Side-chain recognition of a DinB-like protein by an antibody Fv

The site on the DinB-like domain-containing protein from Sphaerobacter posed a problem of mixed chemistry. Its helices and loops placed acidic side chains among tryptophans, valines and histidines, so an antibody had to cover nonpolar surface while leaving nearby carboxylates access to water or a polar partner.

Target sequence: MHADNGLIERIETYWRELLKALEGIPEEHWLVPGAVGDWSVKDLLVHIAYWDADADARVRRIMAGKSPELPEDSSWEVHSVEAVAQRADWSLERAWSNLHETHAAMLATLQAAREAGTVIPPGVIDNCTYNHYAEHIADLHAYRERLGR

Starting design: VH: QVQLQQSGPGLVKPSQTLSLTCGISGDSITNEHSLWNWLRQSPSRGLEWLGRTYLNIRWKNDYAVSMKSRITINPDTSRNQFSLQLNSVTPEDTAVYYCARMPNKGYIPFDIALDVWGRGTLVTVSS VL: QSVLTQPPSASGTPGQRVTISCSGSSSNIGLFPVNWYQQVPGKPPKLLIYYNNKRASGVSDRFSGSKSGTSASLAISGLQSEDEADYYCEALDSKTKALVFGGGTKLTVL

The predicted pose of the binder on its target:
């Protein structure tokens, strides 16, 4: 079994569950603040895409023979808040398209890494991909409960 | 239950290095869901955040800009503890020093609070 | 001079409701959650409220927090003598990438 098959399959499994959790929230609520902390569902889409792009960048660095560390690779909470704030004027349509485009780009990079025999060490992208999706699946379920479905 | 045990000398002479240690029980220094902070408190300056150390791929540090030239915070994984070194101290560094944990629950920036504190160590800088 | 601004003191009588304000800027309270800490004399600060309005484990529902714009407020209902303490607000600041605190409010229970 390829070691990388487990990673990509796990990412896609949690991604599908994330999309199902999103579909469980009526769209009239997606722009309302307060779904996760102060964020709306739209803000959450922006946030998830940011960390998928972060994962993509780390894998590209490994493929280039570089450390997976990125510039200013600390203060993740500032990066999360700033990314959402900088994109606050995005439409829901733009946030949705960016989410899917970013995820697809990351998957393509992961596939290329596997085809090249590139080893992605455990812990490099686990927390910004499938563990991150699992956290937001739980957040979205809690939000749906608060809405009363 | 997480507890933090501070140790280190309470008197330091000007121009010397302040050195403190914080031991951790109930959590691991290598827990990627915990950020390990140093702070201090004085009557004139109130509560000040000095910096932190944490494991994210590798050990990382964030230091207050005002402290960057003098401060070092290091993990000691074998003893499950972390340290504060503050160089070239002056009487203005006299304060009660605290270590504190900040939980990191993934990439959600909403649970970032200092939830466990050490008891504090009064450090007097006096000639 | 603290980055976040709190009144230096507040007071009330047992049973009353007291509020403590905390004023910041667009780079801290405007972007990040506000946390509140209680400090009784001789003790370390203790987390009271996190993420604007969530109570830490074991904290009475007499304590509540709120945030609006660049300001935050801590409210204590049913004031008791054991509430006499210093209270500090705190938030992350995006410009300095540091935790910033208010100067503290000394609450006296008369």
């Amino acid at each position: 079994m390829h070691a990388d098959n487990g990673l990509i399959e796990r990412i896609e499994t949690y991604w599908r569950e994330l999309l199902k959790a999103l579909e469980g929230i009526p769209e009239e609520h997606w722009l309302v603040p307060g779904a996760v902390g102060d964020w709306s569902v739209k803000d959450l889409l922006v946030h998830i895409a940011y960390w998928d792009a972060d994962a993509d960048a780390r894998v590209r660095r490994i493929m280039a023979g570089k450390s997976p560390e990125l510039p200013e690779d600390s203060s993740w909470e500032v990066h999360s808040v700033e990314a959402v704030a900088q994109r606050a004027d995005w439409s829901l349509e733009r946030a949705w398209s960016n989410l899917h485009e970013t995820h697809a780009a990351m998957l393509a990079t992961l596939q290329a890494a596997r085809e090249a025999g590139t080893v992605i060490p455990p812990g490099v992208i686990d927390n910004c991909t499938y563990n991150h999706y699992a956290e937001h699946i739980a957040d979205l379920h809690a939000y749906r409960e608060r809405l009363g479905r | 239950q997480v507890q933090l045990q501070q140790s280190g000398p309470g008197l330091v002479k000007p121009s010397q290095t302040l050195s403190l240690t914080c031991g951790i029980s109930g959590d691991s220094i290598t827990n990627e869901h915990s950020l390990w902070n140093w702070l201090r408190q004085s009557p004139s300056r109130g509560l000040e955040w000095l910096g932190r150390t944490y494991l994210n791929i590798r050990w990382k540090n964030d230091y207050a800009v005002s402290m960057k030239s003098r401060i070092t915070i290091n993990p000691d994984t074998s003893r499950n503890q972390f340290s504060l070194q503050l160089n070239s101290v002056t009487p203005e560094d006299t304060a009660v020093y605290y270590c504190a944990r900040m939980p990191n629950k993934g990439y959600i920036p909403f649970d970032i609070a200092l939830d466990v504190w050490g008891r504090g160590t009064l450090v007097t800088v006096s000639s | 001079q603290s980055v976040l601004t709190q009144p230096p003191s507040a007071s009330g009588t047992p049973g009353q409701r007291v509020t403590i304000s905390c004023s910041g800027s667009s780079s801290n309270i405007g972007l990040f959650p506000v946390n509140w800490y209680q400090q009784v004399p001789g003790k370390p600060p203790k987390l009271l409220i996190y993420y604007n309005n969530k109570r830490a484990s074991g904290v009475s529902d007499r304590f509540s927090g709120s945030k609006s714009g660049t300001s935050a407020s801590l409210a204590i209902s049913g004031l008791q003598s054991e509430d006499e303490a210093d209270y500090y607000c705190e938030a992350l600041d995006s410009k300095t990438k540091a935790l910033v605190f208010g100067g503290g409010t000394k609450l006296t229970v008369l």

Residues are numbered sequentially along each chain, without an antibody numbering scheme. All structures were computed, and every effect described rests on a structure predictor's rating of the interface, not on measurement. Each mutant was made from, and compared with, the best design so far, called the working design.

1. Heavy Y107A + heavy P109W + light Y51D underperformed in silico. In the starting design, heavy Y107 lay against target W51, W76, N127 and C128, heavy P109 met target W39, E77 and V81, and light Y51 hydrogen-bonded to target D38. The mutant could not be placed reliably. Loss of a ring, crowding at the proline site and repulsion between aspartates were all plausible causes, but could not be separated.

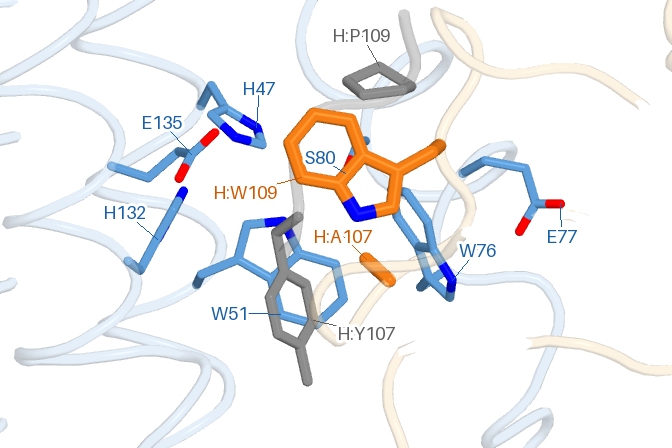
Heavy Y107A + heavy P109W laid onto the earlier pose near target W51, W76 and E77, with old side chains gray, new ones orange and target residues blue. Each close-up shows one of several predicted models, with close polar atoms joined by dashes; the text follows the consensus of the predictions, so the two can differ.

2. For heavy R52E + heavy F110L + light N52R, the predicted effect was negative. Heavy R52 had formed a salt bridge with target E77, heavy F110 had covered target V36, G37 and W39, and light N52 had grazed target D38. No dependable pose emerged, although turning a salt bridge into a pair of acids was a likely liability.

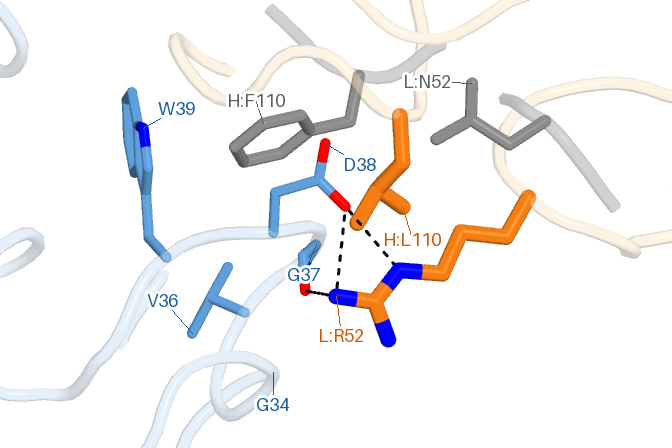
Heavy F110L + light N52R beside target V36, G37, D38 and W39.

3. Heavy I57W came out far ahead in the prediction and became the working design. The isoleucine, in CDR-H2, had only brushed target R58, G123 and V124, whereas tryptophan packed against target P68, G123 and V124. As the sole replacement it accounted for the gain, probably because the broad indole spanned loops that isoleucine could not bridge.

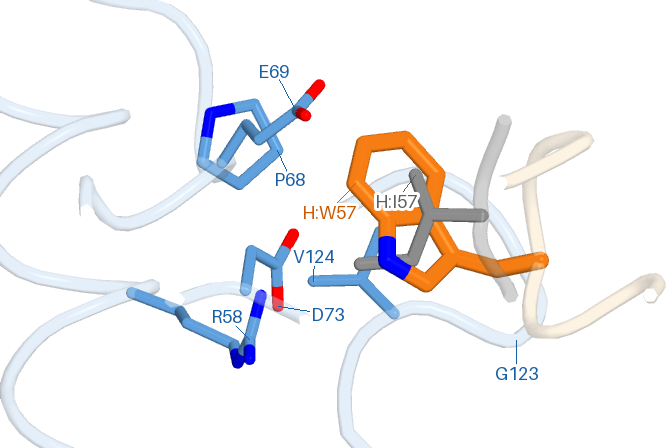
Heavy I57W among target R58, P68, G123 and V124.

4. Heavy P109L + light S94N was far inferior by the score. Leucine exchanged the proline's contacts with target W39 and V81 for target W76, E77 and S80. Light N94 added a hydrogen bond to target E82, and polar contacts shifted elsewhere. Proline restricts backbone motion, so its removal may have cost CDR-H3 a useful shape, though the light replacement could also have contributed.

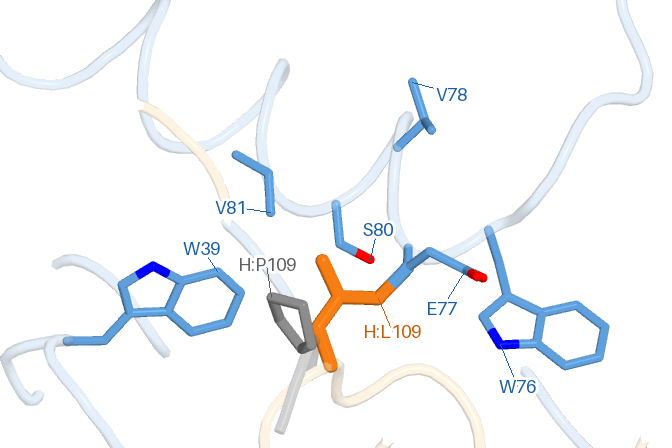
Heavy P109L near target W39, W76, E77, S80 and V81.

5. Heavy W57I + light N52R fell far behind in the prediction. Light R52 gained a salt bridge with target D38, but heavy I57 rested on target R58 and V124, giving up target P68 and G123. The reversal of mutant 3 probably explained the loss, which the new ion pair did not offset.

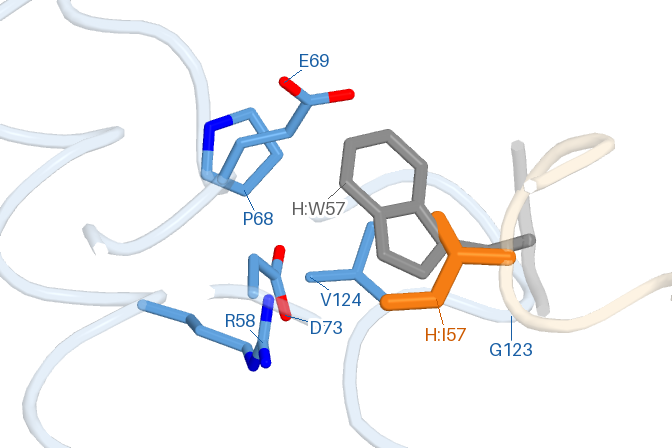
Heavy W57I with target R58, P68, G123 and V124.

6. Heavy W57D + heavy I108W had a negative predicted effect. The aspartate hydrogen-bonded to target N127, but left target P68 and V124 and approached the like charge of target D126. Heavy W108 kept target V36 while trading target H136 for G37 and W39. Losing the indole at heavy 57 was again a reasonable, though not isolated, explanation.

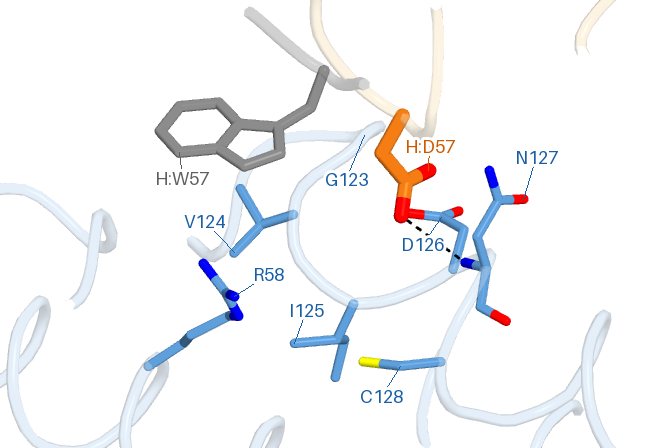
Heavy W57D beside target G123, V124, D126 and N127.

7. Heavy R52Y + heavy I108V was inferior by the score. The salt bridge from heavy 52 to target E77 became a hydrogen bond, and heavy I112 lost contact with that glutamate. Heavy 108 moved from target V36 and H136 to W39 and H47. Poorer charge compensation, altered packing or both may have been responsible.

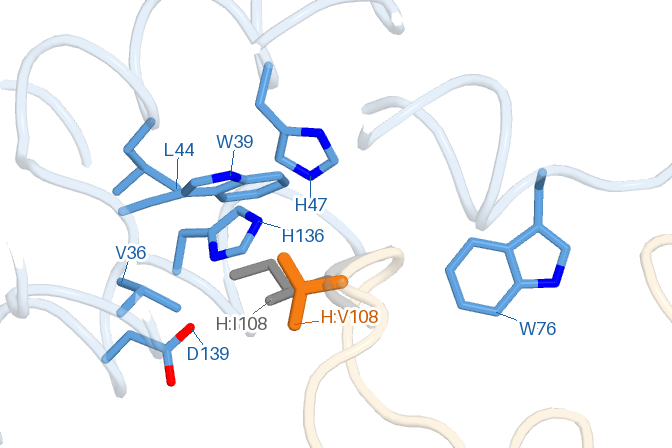
Heavy I108V among target V36, W39, H47 and H136.

8. Heavy E32F + heavy R52E underperformed by a wide margin in silico. The replacements removed the side chains that had hydrogen-bonded to target N127 and paired with target E77, respectively, and the resulting pose was uncertain. Together with mutants 2 and 7, this suggested that target E77 favored a cationic partner, although heavy R52 was never changed alone.

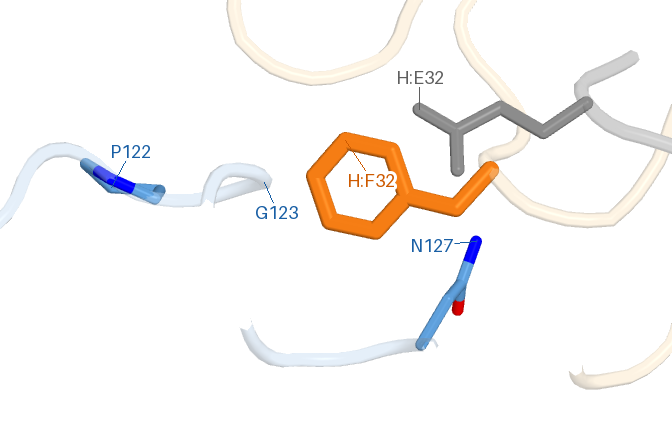
Heavy E32F near target P122, G123 and N127.

9. Heavy N56Y + heavy R58N + heavy N104K came out about level in the prediction and was not kept. Heavy Y56 pressed more closely on target N127, while heavy E32 lost its hydrogen bond there. Heavy 58 exchanged a salt bridge with target E69 for a hydrogen bond, and heavy 104 stayed against target W76 without its former hydrogen bond. These changes either mattered little or cancelled.

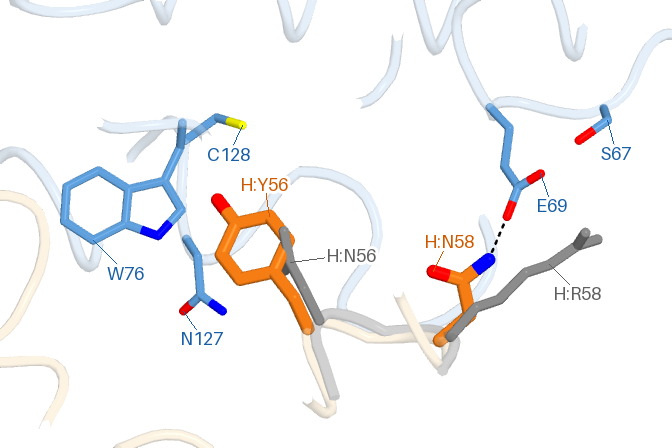
Heavy N56Y + heavy R58N with target E69, W76 and N127.

10. Heavy Y54L + heavy F110L left the score essentially unchanged, and the working design stood. Heavy 54 made only glancing contact before and after. Heavy L110 covered target V36 and G37 as phenylalanine had, suggesting that this loop did not require an aromatic partner.

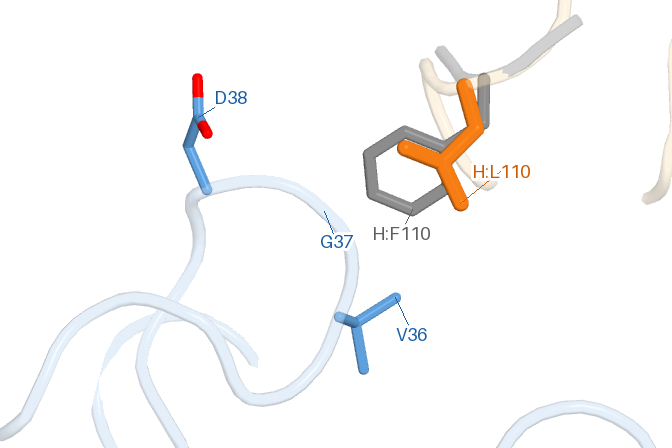
Heavy F110L beside target V36, G37 and D38.

11. The predicted effect of light Y51R + light L92F was neutral, and neither was retained. Arginine abandoned the tyrosine's contacts with target G37 and D38, forming no stable pair despite its complementary charge. Light F92 extended from target E77 to V78, and the heavy G106 backbone gained hydrogen bonds to target H47 and H136, perhaps in compensation.

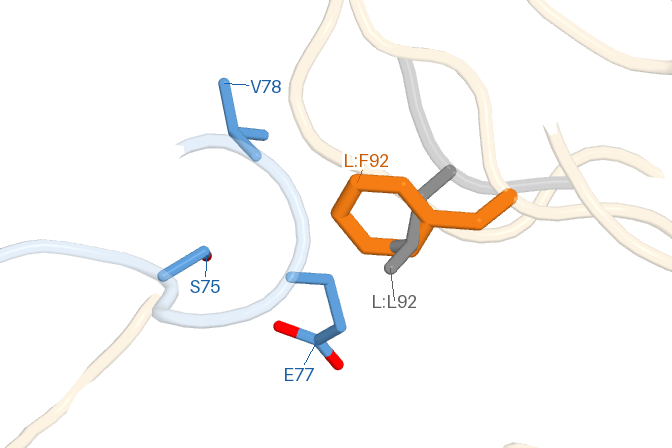
Light L92F near target S75, E77 and V78.

12. Heavy K105R + heavy G106L outperformed the working design in silico and was carried forward. Both original residues had scarcely reached target E135. Heavy R105 now formed a salt bridge with target D139, while heavy L106 lay along target N127, N131 and E135 and hydrogen-bonded to the last through its backbone. Charge pairing and added packing plausibly suited this acidic helix, but their shares were unresolved.

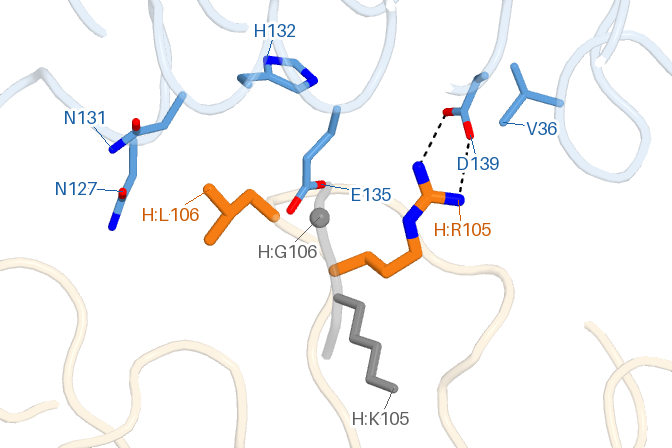
Heavy K105R + heavy G106L alongside target N127, N131, E135 and D139.

13. Heavy N104T + light L99Y was superior by the score and became the working design. Threonine largely withdrew from target W76, which heavy I112 now contacted. Light Y99 hydrogen-bonded to target E77, where leucine had made no lasting contact, and heavy W57 gained a hydrogen bond to the target P122 backbone. The tyrosine's reach and hydroxyl offered one explanation, though it was not tested alone.

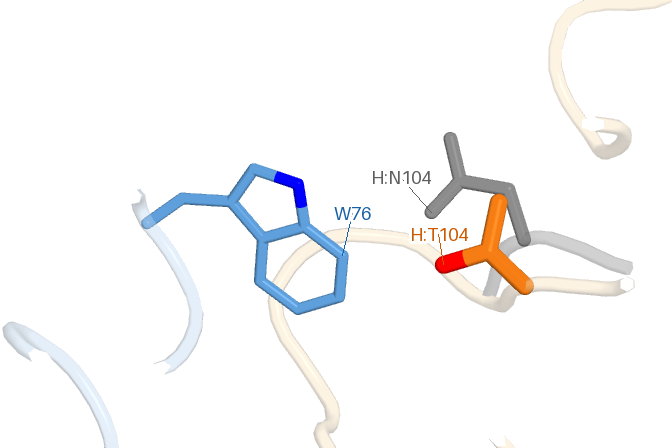
Heavy N104T beside target W76.

14. Heavy L106S + light S94F came out behind in the prediction. Serine preserved the backbone hydrogen bond to target E135 but lost the leucine's packing, and heavy R105 lost a salt bridge it had by then formed with that glutamate. Light F94 added contact with target E82. The result was consistent with a need for side-chain bulk at heavy 106.

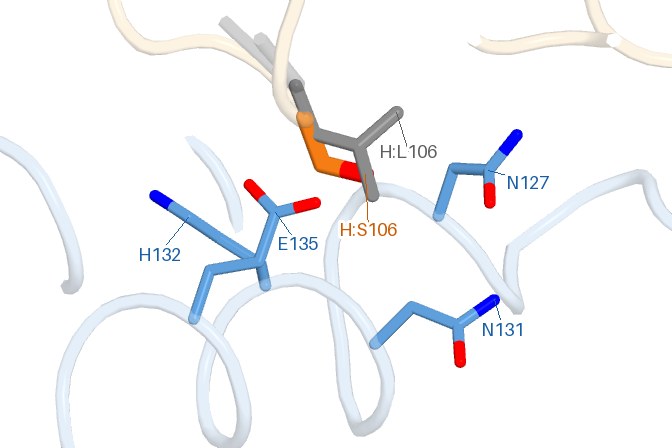
Heavy L106S near target N127, N131, H132 and E135.

15. Heavy R58S made no appreciable difference in silico and was not adopted. A hydrogen bond replaced the arginine's packing and salt bridge with target E69. This ion pair appeared dispensable, as those exposed to water often are.

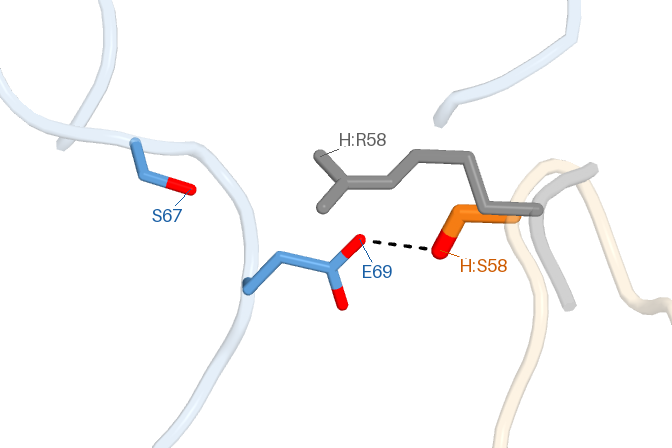
Heavy R58S with target S67 and E69.

16. Light F32L was about equivalent by the score, so phenylalanine stayed. Leucine held on to target V81 but lost target V78, implying that the ring's extra coverage contributed little.

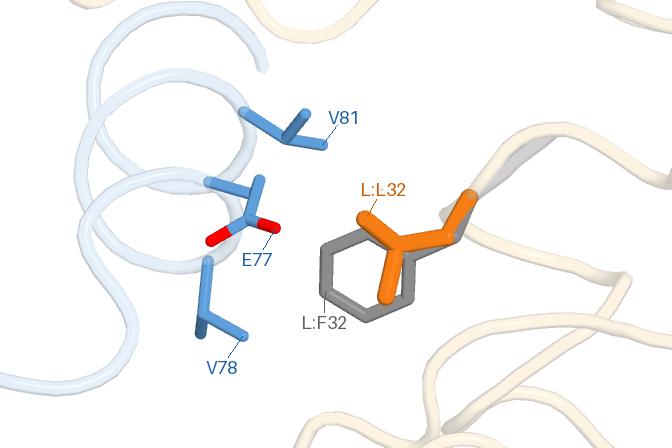
Light F32L beside target E77, V78 and V81.

17. For heavy L35M + heavy F110V + heavy I112V, the predicted effect was positive, and all were kept. Methionine settled against target W76, which leucine had only skimmed. Heavy V112 retained target W76 but released E77, and heavy V110 nearly left the target. Meanwhile heavy I108 gained target V36 and W39, and heavy L106 gained target H132. The smaller side chains may have let CDR-H3 reseat, but no single replacement could be credited.

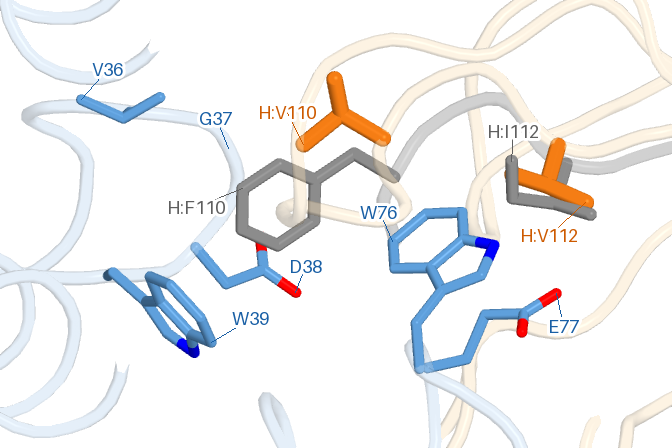
Heavy F110V + heavy I112V near target V36, G37, W39, W76 and E77.

Mutant 17 was the best design overall, far ahead of the start in the prediction and with a confidently modelled interface. It carried heavy L35M + I57W + N104T + K105R + G106L + F110V + I112V, together with light L99Y.

Final design: VH: QVQLQQSGPGLVKPSQTLSLTCGISGDSITNEHSMWNWLRQSPSRGLEWLGRTYLNWRWKNDYAVSMKSRITINPDTSRNQFSLQLNSVTPEDTAVYYCARMPTRLYIPVDVALDVWGRGTLVTVSS VL: QSVLTQPPSASGTPGQRVTISCSGSSSNIGLFPVNWYQQVPGKPPKLLIYYNNKRASGVSDRFSGSKSGTSASLAISGLQSEDEADYYCEALDSKTKAYVFGGGTKLTVL

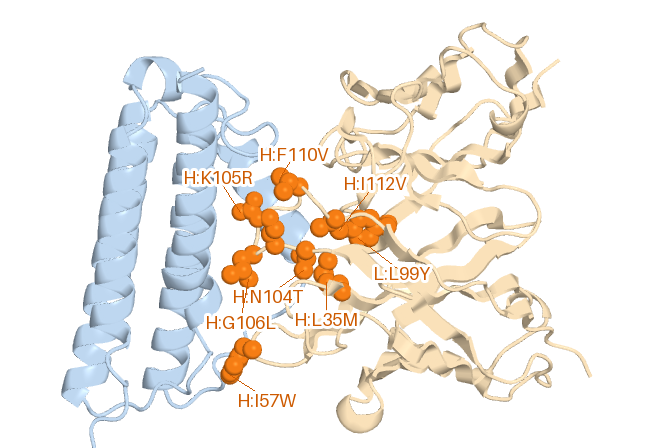
The whole final complex, with the target pale blue, the binder pale orange and side chains that differ from the start as orange spheres.

For this target, the predictions most clearly favored tryptophan at heavy 57, spanning target P68, G123 and V124. Evidence from combined replacements supported arginine at heavy 52 and tyrosine at light 99 around target E77, and arginine at heavy 105 with leucine at heavy 106 along the helix bearing target E135 and D139. It also favored keeping the aromatic heavy Y107, aliphatic heavy I108 and rigid heavy P109, with nonpolar side chains at heavy 35 and 112 against target W76. Heavy 58, heavy 110 and light 32 tolerated smaller residues. The predictions disfavored combinations that put acids near target D38, E77 or D126, shrank heavy 57, 106 or 107, or placed a bulky residue at heavy 109.